The target was a RidA family protein from Actinomycetes. Its binding site was a patch of helices and loops rich in aspartate, with a lysine, an arginine and a small hydrophobic area among the acids.

Target sequence: MNRFQQPEGLPPANGYSHVVSFSGTLVAVSGQIPMDANGQVVGADDPAEQIRQVFRNLGVALSAAGSDFTRIVKLTIYLTDMDDLSVFRKVRDEYLDPAAPPASSLIQVKGLVNPLFRVEIDALAVI

Starting nanobody (VHH) sequence: QVQLVESGGGLVQAGGSLRLSCAASGAGSSVRRYTWFRQAPGKEREFVAAVRRDDGSTTYLPSVKGRFTISRDNAKNTVYLQMSSLKPEDTAVYYCGGFVLLPNPGGDQKRYWGQGTQVTVSS

In silico complex, binder last:
Amino acid sequence: MNRFQQPEGLPPANGYSHVVSFSGTLVAVSGQIPMDANGQVVGADDPAEQIRQVFRNLGVALSAAGSDFTRIVKLTIYLTDMDDLSVFRKVRDEYLDPAAPPASSLIQVKGLVNPLFRVEIDALAVI
Amino acid sequence: QVQLVESGGGLVQAGGSLRLSCAASGAGSSVRRYTWFRQAPGKEREFVAAVRRDDGSTTYLPSVKGRFTISRDNAKNTVYLQMSSLKPEDTAVYYCGGFVLLPNPGGDQKRYWGQGTQVTVSS
């Protein structure tokens, strides 16, 4: 896996790599939501707790496939409120290495399947 | 800083209505999102409703949707919770909350809380 954080000719990246090249077994992780293993919403109107729960769920899903956070090639992040951008970045940095970030798309959406969800994250990874 | 003061709580019979108010003072115009939470004795604080200051968009706990309405008056820096079809299980202390984006370079969020107002619904 090779990470090209800031190739010449691209705008400054903040907390992601512009390009990640990879080979091997691809792992696709379904969008993770701020629910615990008992199906309870975690952190209603608490973006930091919602984002932490989503990262915990990502960790469990990656581990089930023999992968981990260091093997993520791309994240896609859906936020319902862009006021949560800075807290997302802070919580992300608790789970990911800032010196070796994945590729990333971050998008504001009108809503998620449950109106209490402020965040959903899916991932592509390799073993 | 933001100070939040709730009012409008009280005793009401099941099926009745109450209107809660929450006035934001100090830097109250800096509030980005108003919220109501509630806490029944021996239970954790539970999200009830939220409203964004700028566009008025709302989010509700599913069990109160259709019975409760959150609204705001930006000129008065005040948020309201109109509660109707009240049930005994709505009995709780209701807390007003406000989120602010701090002016520091990180754009950190801060939540302010009011002291709470008691709502008691008798059967």
């Amino acid at each position: 896996m090779n990470r090209f954080q800031q190739p010449e000719g691209l705008p400054p990246a903040n907390g992601y790599s512009h390009v990640v090249s990879f080979s091997g077994t691809l792992v696709a992780v379904s969008g993770q939501i701020p629910m615990d293993a008992n199906g309870q919403v975690v952190g209603a109107d608490d973006p930091a707790e919602q984002i932490r729960q989503v990262f915990r769920n990502l960790g469990v899903a990656l581990s089930a496939a023999g992968s981990d956070f260091t093997r993520i090639v791309k994240l896609t992040i859906y936020l319902t409120d862009m006021d949560d951008l800075s807290v997302f970045r802070k919580v992300r940095d608790e789970y990911l290495d800032p010196a070796a970030p994945p590729a990333s798309s971050l998008i504001q959406v009108k809503g998620l399947v449950n109106p209490l969800f402020r965040v959903e994250i899916d991932a592509l990874a390799v073993i | 800083q933001v100070q939040l003061v709730e009012s409008g709580g009280g005793l009401v019979q099941a099926g009745g209505s109450l209107r809660l108010s929450c006035a934001a003072s100090g830097a109250g115009s800096s509030v980005r999102r108003y919220t109501w939470f509630r806490q029944a004795p021996g239970k954790e604080r539970e999200f009830v409703a939220a409203v964004r200051r700028d566009d008025g968009s709302t989010t509700y706990l599913p069990s109160v949707k259709g019975r409760f309405t959150i609204s705001r008056d930006n000129a008065k820096n005040t948020v309201y919770l109109q509660m109707s079809s009240l049930k005994p299980e709505d009995t709780a202390v209701y807390y007003c909350g406000g989120f602010v984006l701090l002016p520091n370079p990180g754009g950190d969020q801060k939540r302010y809380w009011g002291q709470g107002t008691q709502v008691t619904v008798s059967s």

All structures and effects on binding were computed, and none was measured experimentally. Residues are numbered sequentially along each chain, without an antibody numbering scheme.

In the starting model, the binder's Arg32 and Arg33 in CDR1, Arg52 in CDR2 and Arg111 in CDR3 formed salt bridges with target aspartates. The charges were reversed where binder Asp108 met target Lys90. From the binder's framework, Phe37 lay against target Asp45, and Phe47 against target Ala44, Asp45 and Leu116. Each mutant was made from, and compared with, the best binder so far, called the parent sequence.

The first mutant, Q109N, shortened a CDR3 glutamine that hydrogen-bonded to target Asp84 and the backbone of target Asp83. It was predicted to be damaging and was dropped. Asn109 only grazed target Asp83 and Val87, probably because the same amide on a chain one carbon shorter could not reach far enough.

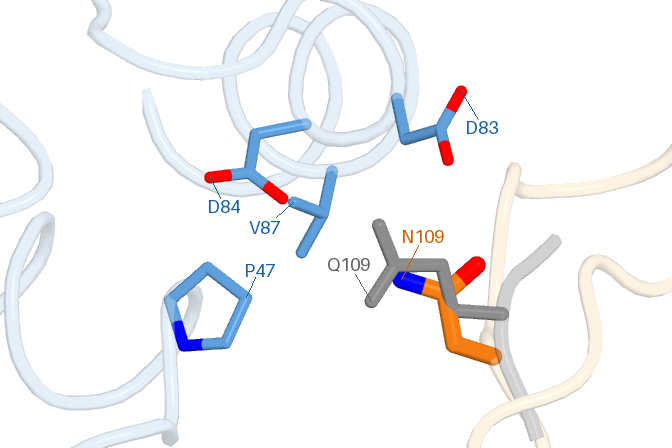
Q109N is shown with the old side chain in gray, the new one in orange, and target Pro47, Asp83, Asp84 and Val87 in blue. Each close-up shows one of several predicted models, with close polar atoms joined by dashes; only those that persist from model to model count as bonds in the text.

T35I/L101R/D108I changed Thr35 in CDR1, which brushed target Asp45, and two CDR3 residues: Leu101, resting on target Asp83, and Asp108, paired with target Lys90. The prediction was that this would be severely damaging, and the parent sequence stayed. The mutant could not be placed reliably on the target. Losing the salt bridge was a plausible cause, though the three effects could not be separated.

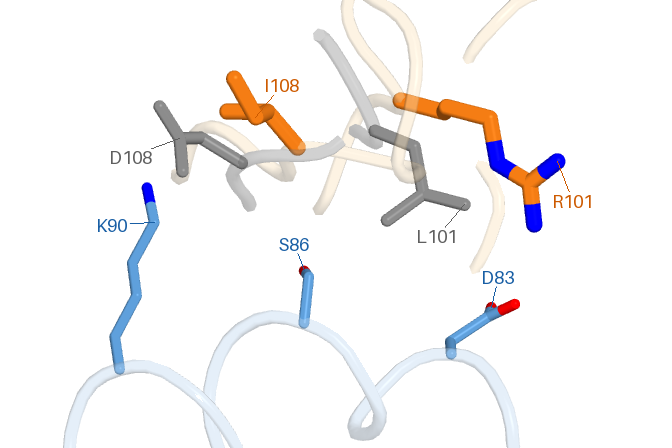
D108I and L101R are overlaid on the parent pose near target Asp83, Ser86 and Lys90.

In R52K/G106E, the residues replaced were Arg52, salt-bridged to target Asp81, and Gly106 in CDR3, whose backbone hydrogen-bonded to target Ser86. The pair was predicted to be advantageous and became the parent sequence. Lys52 kept the salt bridge and also packed against target Asp81, Glu106 kept the backbone bond, and binder Asp108 gained a hydrogen bond to target Ser86. A closer fit with the charge pairing preserved may explain the gain, but neither mutation was tested alone.

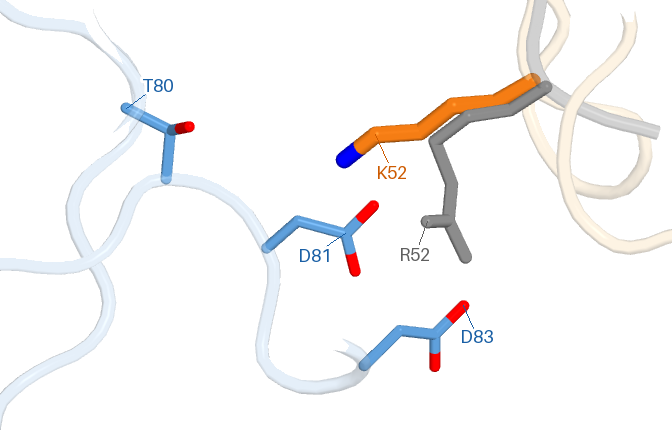
R52K is shown beside target Thr80, Asp81 and Asp83.

R33Y/T59V/L101V altered Arg33, which bridged target Asp45 and Asp81 while lying near the like charge of target Arg118. It also changed Thr59 in CDR2 and Leu101, which leaned on target Pro115 and Asp83 respectively. Predicted to be highly damaging, it was discarded. No dependable binding mode emerged, perhaps because a neutral tyrosine could not replace a cation between two acids.

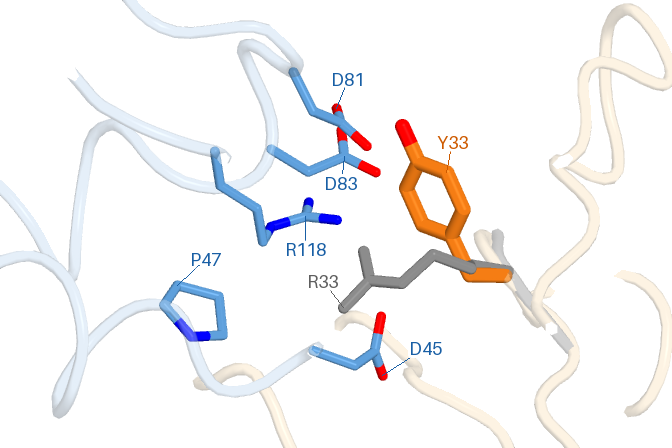
R33Y is overlaid on the parent pose among target Asp45, Asp81 and Arg118.

The mutant T59I/D108Q/Q109W replaced Thr59, against target Pro115; Asp108, bonded to target Ser86 and Lys90; and Gln109, bonded to target Asp83 and Asp84. It was predicted to be severely damaging and was not kept. Its position on the target was uncertain. Neutralizing the aspartate, or crowding the interface with tryptophan, could have been responsible.

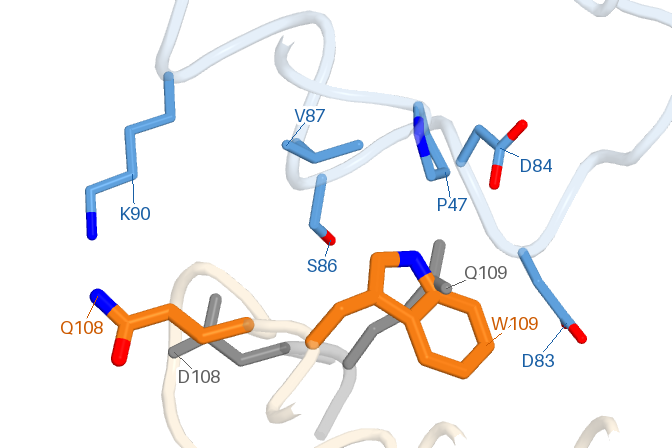
Q109W and D108Q appear with target Asp83, Asp84, Ser86 and Lys90.

R32N/A50Y exchanged Arg32, the salt-bridge partner of target Asp83, and Ala50 in CDR2, which lightly touched target Asp45. The predicted effect was very damaging, leaving the parent sequence in place. The model gave no trustworthy arrangement of the complex. The lost charge and the bulk of a tyrosine in an alanine's space were both reasonable suspects.

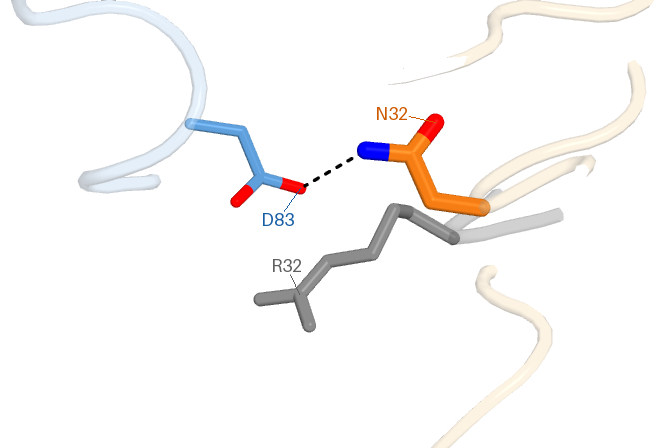
R32N is shown next to target Asp83.

E106R/R111G changed two CDR3 residues. Glu106 bonded through its backbone to target Ser86, while Arg111 held target Asp45 by a salt bridge and a hydrogen bond to that residue's backbone. This mutant was predicted to be severely damaging and was set aside. It found no settled orientation. Glycine could supply neither of the arginine's bonds, and the new Arg106 may have been repelled by target Lys90.

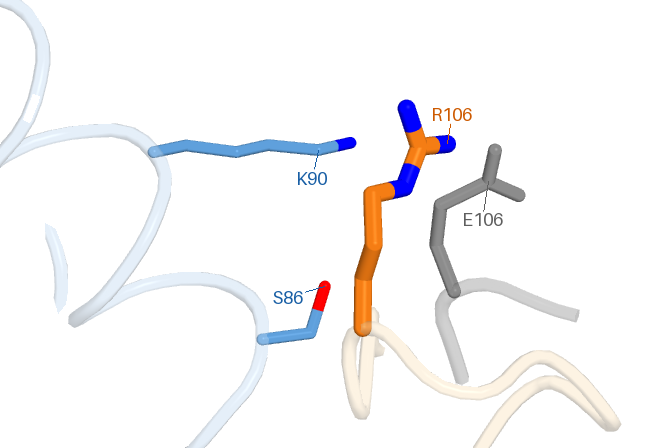
E106R is overlaid on the parent pose beside target Ser86 and Lys90.

T59V/L101R/Q109M replaced Thr59, on target Pro115; Leu101, on target Asp83; and Gln109, hydrogen-bonded to target Asp83 and Asp84. The combination was predicted to be advantageous, and all three mutations were carried forward. Val59 contacted both Pro115 and Leu116 of the target, as suited a nonpolar side chain. Arg101 added a salt bridge to target Asp83, and Met109 lay against the same residue. Together these contacts apparently outweighed the glutamine's lost hydrogen bonds. T59V and L101R had each appeared in a rejected mutant, so a poor combination did not rule out its members.

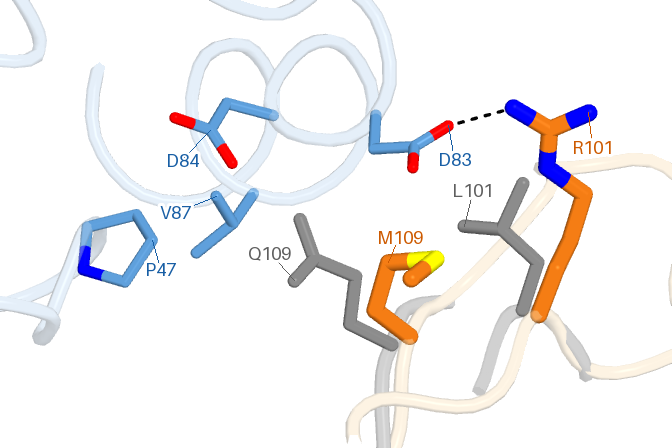
Q109M and L101R are shown with target Pro47, Asp83, Asp84 and Val87.

R33L/E106L/D108E acted on Arg33, between target Asp45 and Asp81; Glu106, now only skimming target Ser86; and Asp108, bonded to target Ser86 and Lys90. It was rejected after being predicted to be highly damaging. No reliable complex was obtained. Placing leucine among acids seemed the harshest change, although the longer acid at position 108 might also have fitted poorly.

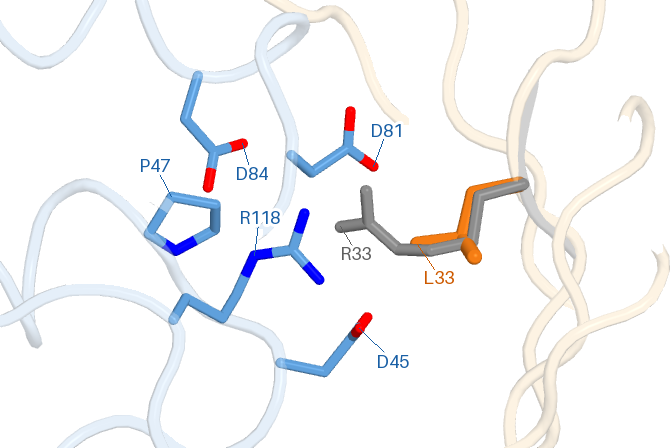
R33L is overlaid on the parent pose near target Asp45, Asp81 and Arg118.

R33K/D108Y/R111M substituted three salt-bridging residues: Arg33, paired with target Asp45 and Asp81; Asp108, with target Lys90; and Arg111, with target Asp45. The result was predicted to be severely damaging, and the parent sequence was retained. The binder's placement became uncertain, plausibly because two of these positions no longer carried any charge.

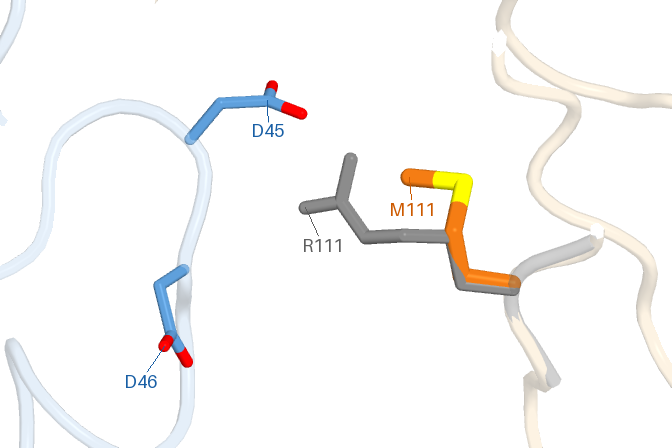
R111M is overlaid on the parent pose beside target Asp45 and Asp46.

R33K/F99L made two conservative changes, at Arg33, with its bridges to target Asp45 and Asp81, and at Phe99 in CDR3, which grazed target Asp45 and Pro47. The pair was predicted to be very damaging and was dropped. Lys33 still paired with target Asp45 and remained near target Arg118, but no longer bridged to target Asp81. Leu99 made no consistent contact. Binder Lys52 lost its packing on target Asp81, while binder Thr35 gained a hydrogen bond to target Asp45. Lysine may have lacked the reach and broad bonding surface of arginine, although Leu99 could have shared the blame.

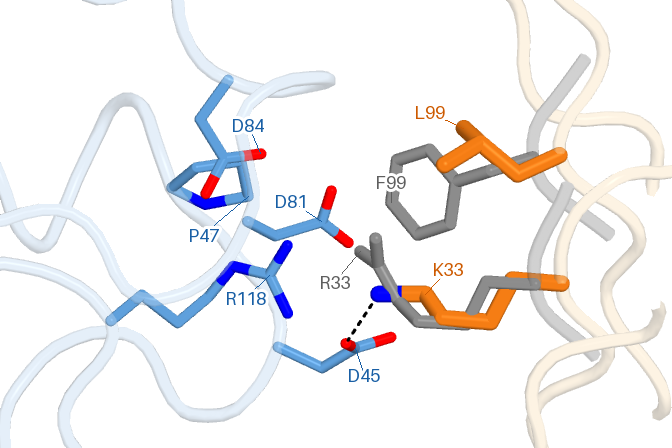
R33K and F99L appear with target Asp45, Pro47, Asp81 and Arg118.

V59T/E106D/M109L changed Val59, on target Pro115 and Leu116; Glu106, at the fringe of target Ser86; and Met109, on target Asp83. It was predicted to be damaging and was not adopted. Thr59 retained only target Pro115, Leu109 still met target Asp83, and Asp106 gained a backbone hydrogen bond to target Ser86 and a salt bridge to target Lys90. The lost hydrophobic contact may have mattered more than the added polar ones.

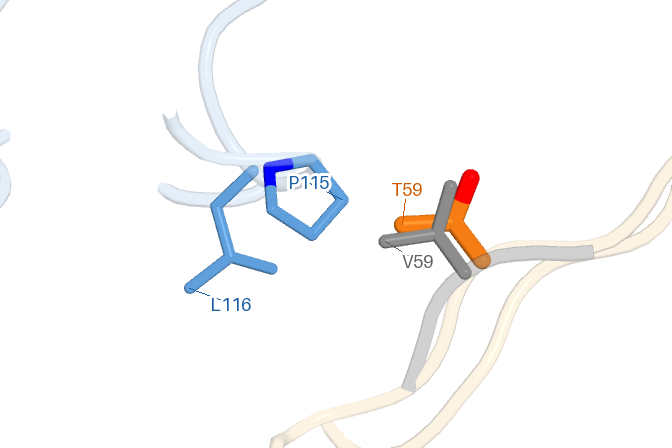
V59T is shown against target Pro115 and Leu116.

V59T/R101L/E106D repeated the mutations of Val59, on the target's hydrophobic patch, and Glu106, near target Ser86, this time also replacing Arg101, the partner of target Asp83. The predicted effect was damaging, so the parent sequence stood. Thr59 only brushed target Pro115 and Leu116, Asp106 hardly met target Ser86, and Leu101 had no stable contact. Binder Lys52 also stopped packing on target Asp81. Looser packing and the missing salt bridge probably both contributed.

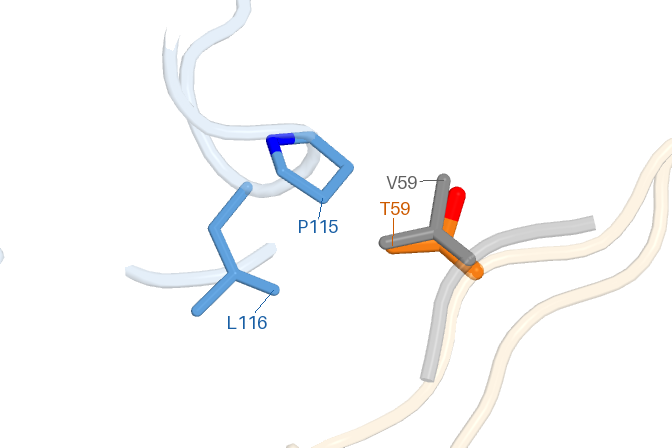
Target Pro115 and Leu116 are drawn beside V59T.

R32K/R101N/M109N changed three residues gathered around target Asp83, where Arg32 and Arg101 formed salt bridges and Met109 supplied packing. Predicted to be severely damaging, the mutant was discarded. It had no well-defined pose. The two short, neutral asparagines probably left that aspartate poorly engaged, in keeping with the earlier Q109N result.

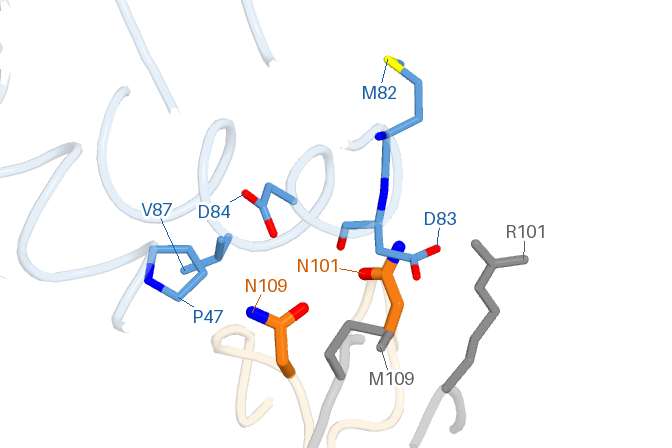
R101N and M109N are overlaid on the parent pose near target Asp83, Asp84 and Val87.

F99I replaced the aromatic ring of Phe99, in marginal contact with target Asp45 and Pro47, with a smaller branched side chain. This mutation was predicted to be advantageous and entered the parent sequence. Ile99 itself only grazed target Asp45. Elsewhere, the binder's framework Pro62 came to rest on target Leu116, and binder Arg33 lost its bridge to target Asp81. The binder may have settled a little differently, but the contacts did not clearly explain the gain. The result also cast doubt on the loss of that same bridge as a full explanation for R33K/F99L.

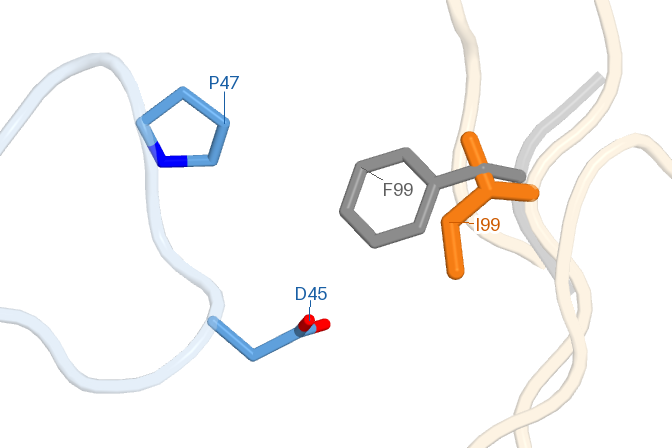
F99I is shown with target Asp45 and Pro47.

R33V/V59S/D108L replaced Arg33, now bridged only to target Asp45; Val59, on target Leu116; and Asp108, bonded to target Ser86 and Lys90. It was predicted to be highly damaging and was not kept. No convincing complex formed in the model, probably because two charges were removed while a hydrophobic contact residue became small and polar.

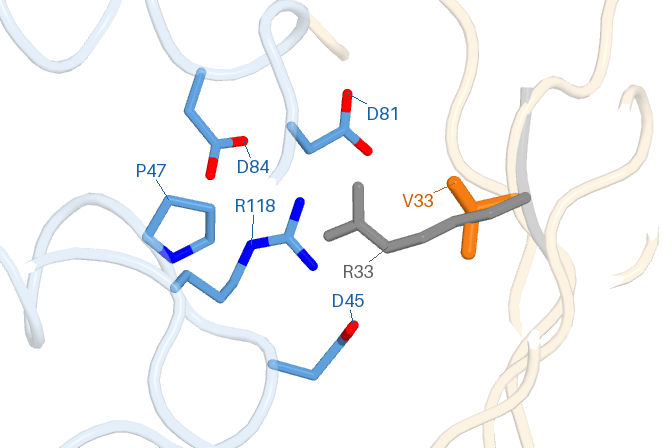
R33V is overlaid on the parent pose with target Asp45, Asp81 and Arg118.

D108N/R111H altered the CDR3 links from Asp108 to target Ser86 and Lys90, and from Arg111 to target Asp45. The pair was predicted to be severely damaging, and the parent sequence remained. The binding geometry was unresolved. Both new side chains could form hydrogen bonds but would be largely uncharged, suggesting that polarity alone was insufficient at one or both positions.

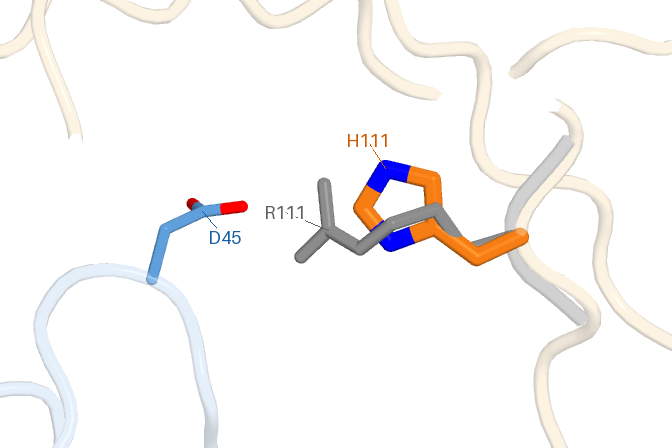
R111H is overlaid on the parent pose next to target Asp45.

R33Y/E106D/D108E changed Arg33, paired with target Asp45; Glu106, brushing target Ser86; and Asp108, which held target Ser86 and Lys90. This mutant was predicted to be very damaging and was rejected. It could not be positioned with confidence. Loss of the arginine was a likely factor, though lengthening the acid at position 108 could not be excluded.

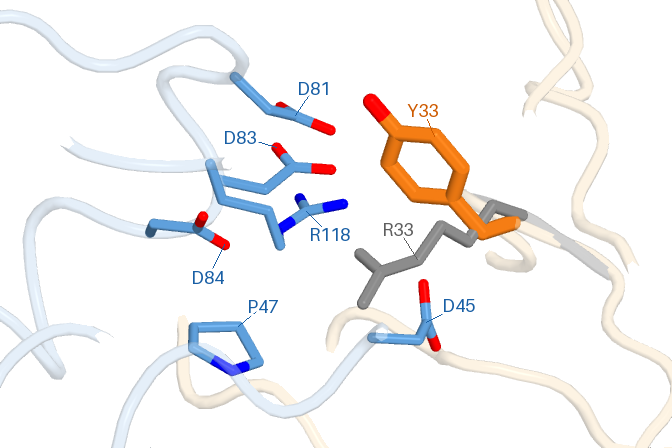
R33Y is overlaid on the parent pose near target Asp45, Asp81, Asp83 and Arg118.

The best design overall was the parent sequence produced by F99I, carrying R52K/T59V/F99I/L101R/G106E/Q109M relative to the start. Together these mutations were predicted to be strongly advantageous, and the interface was modelled with confidence.

Final sequence: QVQLVESGGGLVQAGGSLRLSCAASGAGSSVRRYTWFRQAPGKEREFVAAVKRDDGSTVYLPSVKGRFTISRDNAKNTVYLQMSSLKPEDTAVYYCGGIVRLPNPEGDMKRYWGQGTQVTVSS

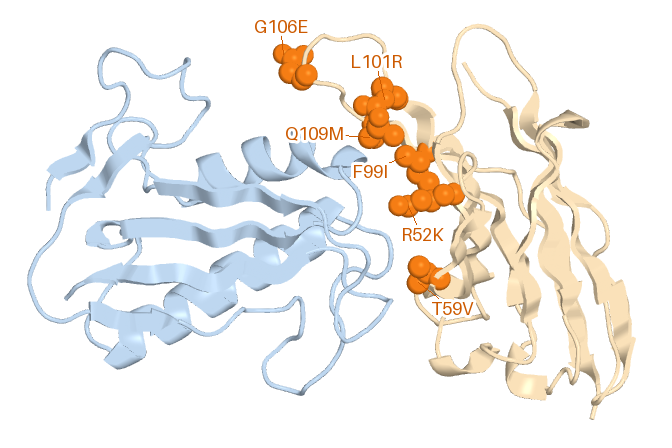
The whole final complex is shown with the target in pale blue, the binder in pale orange, and side chains that differ from the start as orange spheres.

The predictions favored a binder that met the target's aspartates with long, positive side chains: Arg33 and Arg111 on target Asp45, Lys52 on target Asp81, and Arg32 and Arg101 on target Asp83. They also favored a short acid, Asp108, facing target Ser86 and Lys90. Every mutant that changed binder Arg32, Arg33, Asp108 or Arg111 was predicted to be severely damaging, even when the charge was conserved. Each carried other mutations, however, so the individual importance of these residues remained an inference.

Around those charges, the preferred models used nonpolar packing, with binder Phe47, Val59 and Pro62 on target Leu116, Phe37 and Phe47 on target Asp45, and the long Met109 on target Asp83. Isoleucine was favored over phenylalanine at binder position 99, while Glu106 had no clear role of its own. The predictions argued against disturbing the main charge pairs, shortening position 109 to asparagine, or returning a polar residue to position 59, and an extra salt bridge from position 106 did not rescue the mutant that gained it.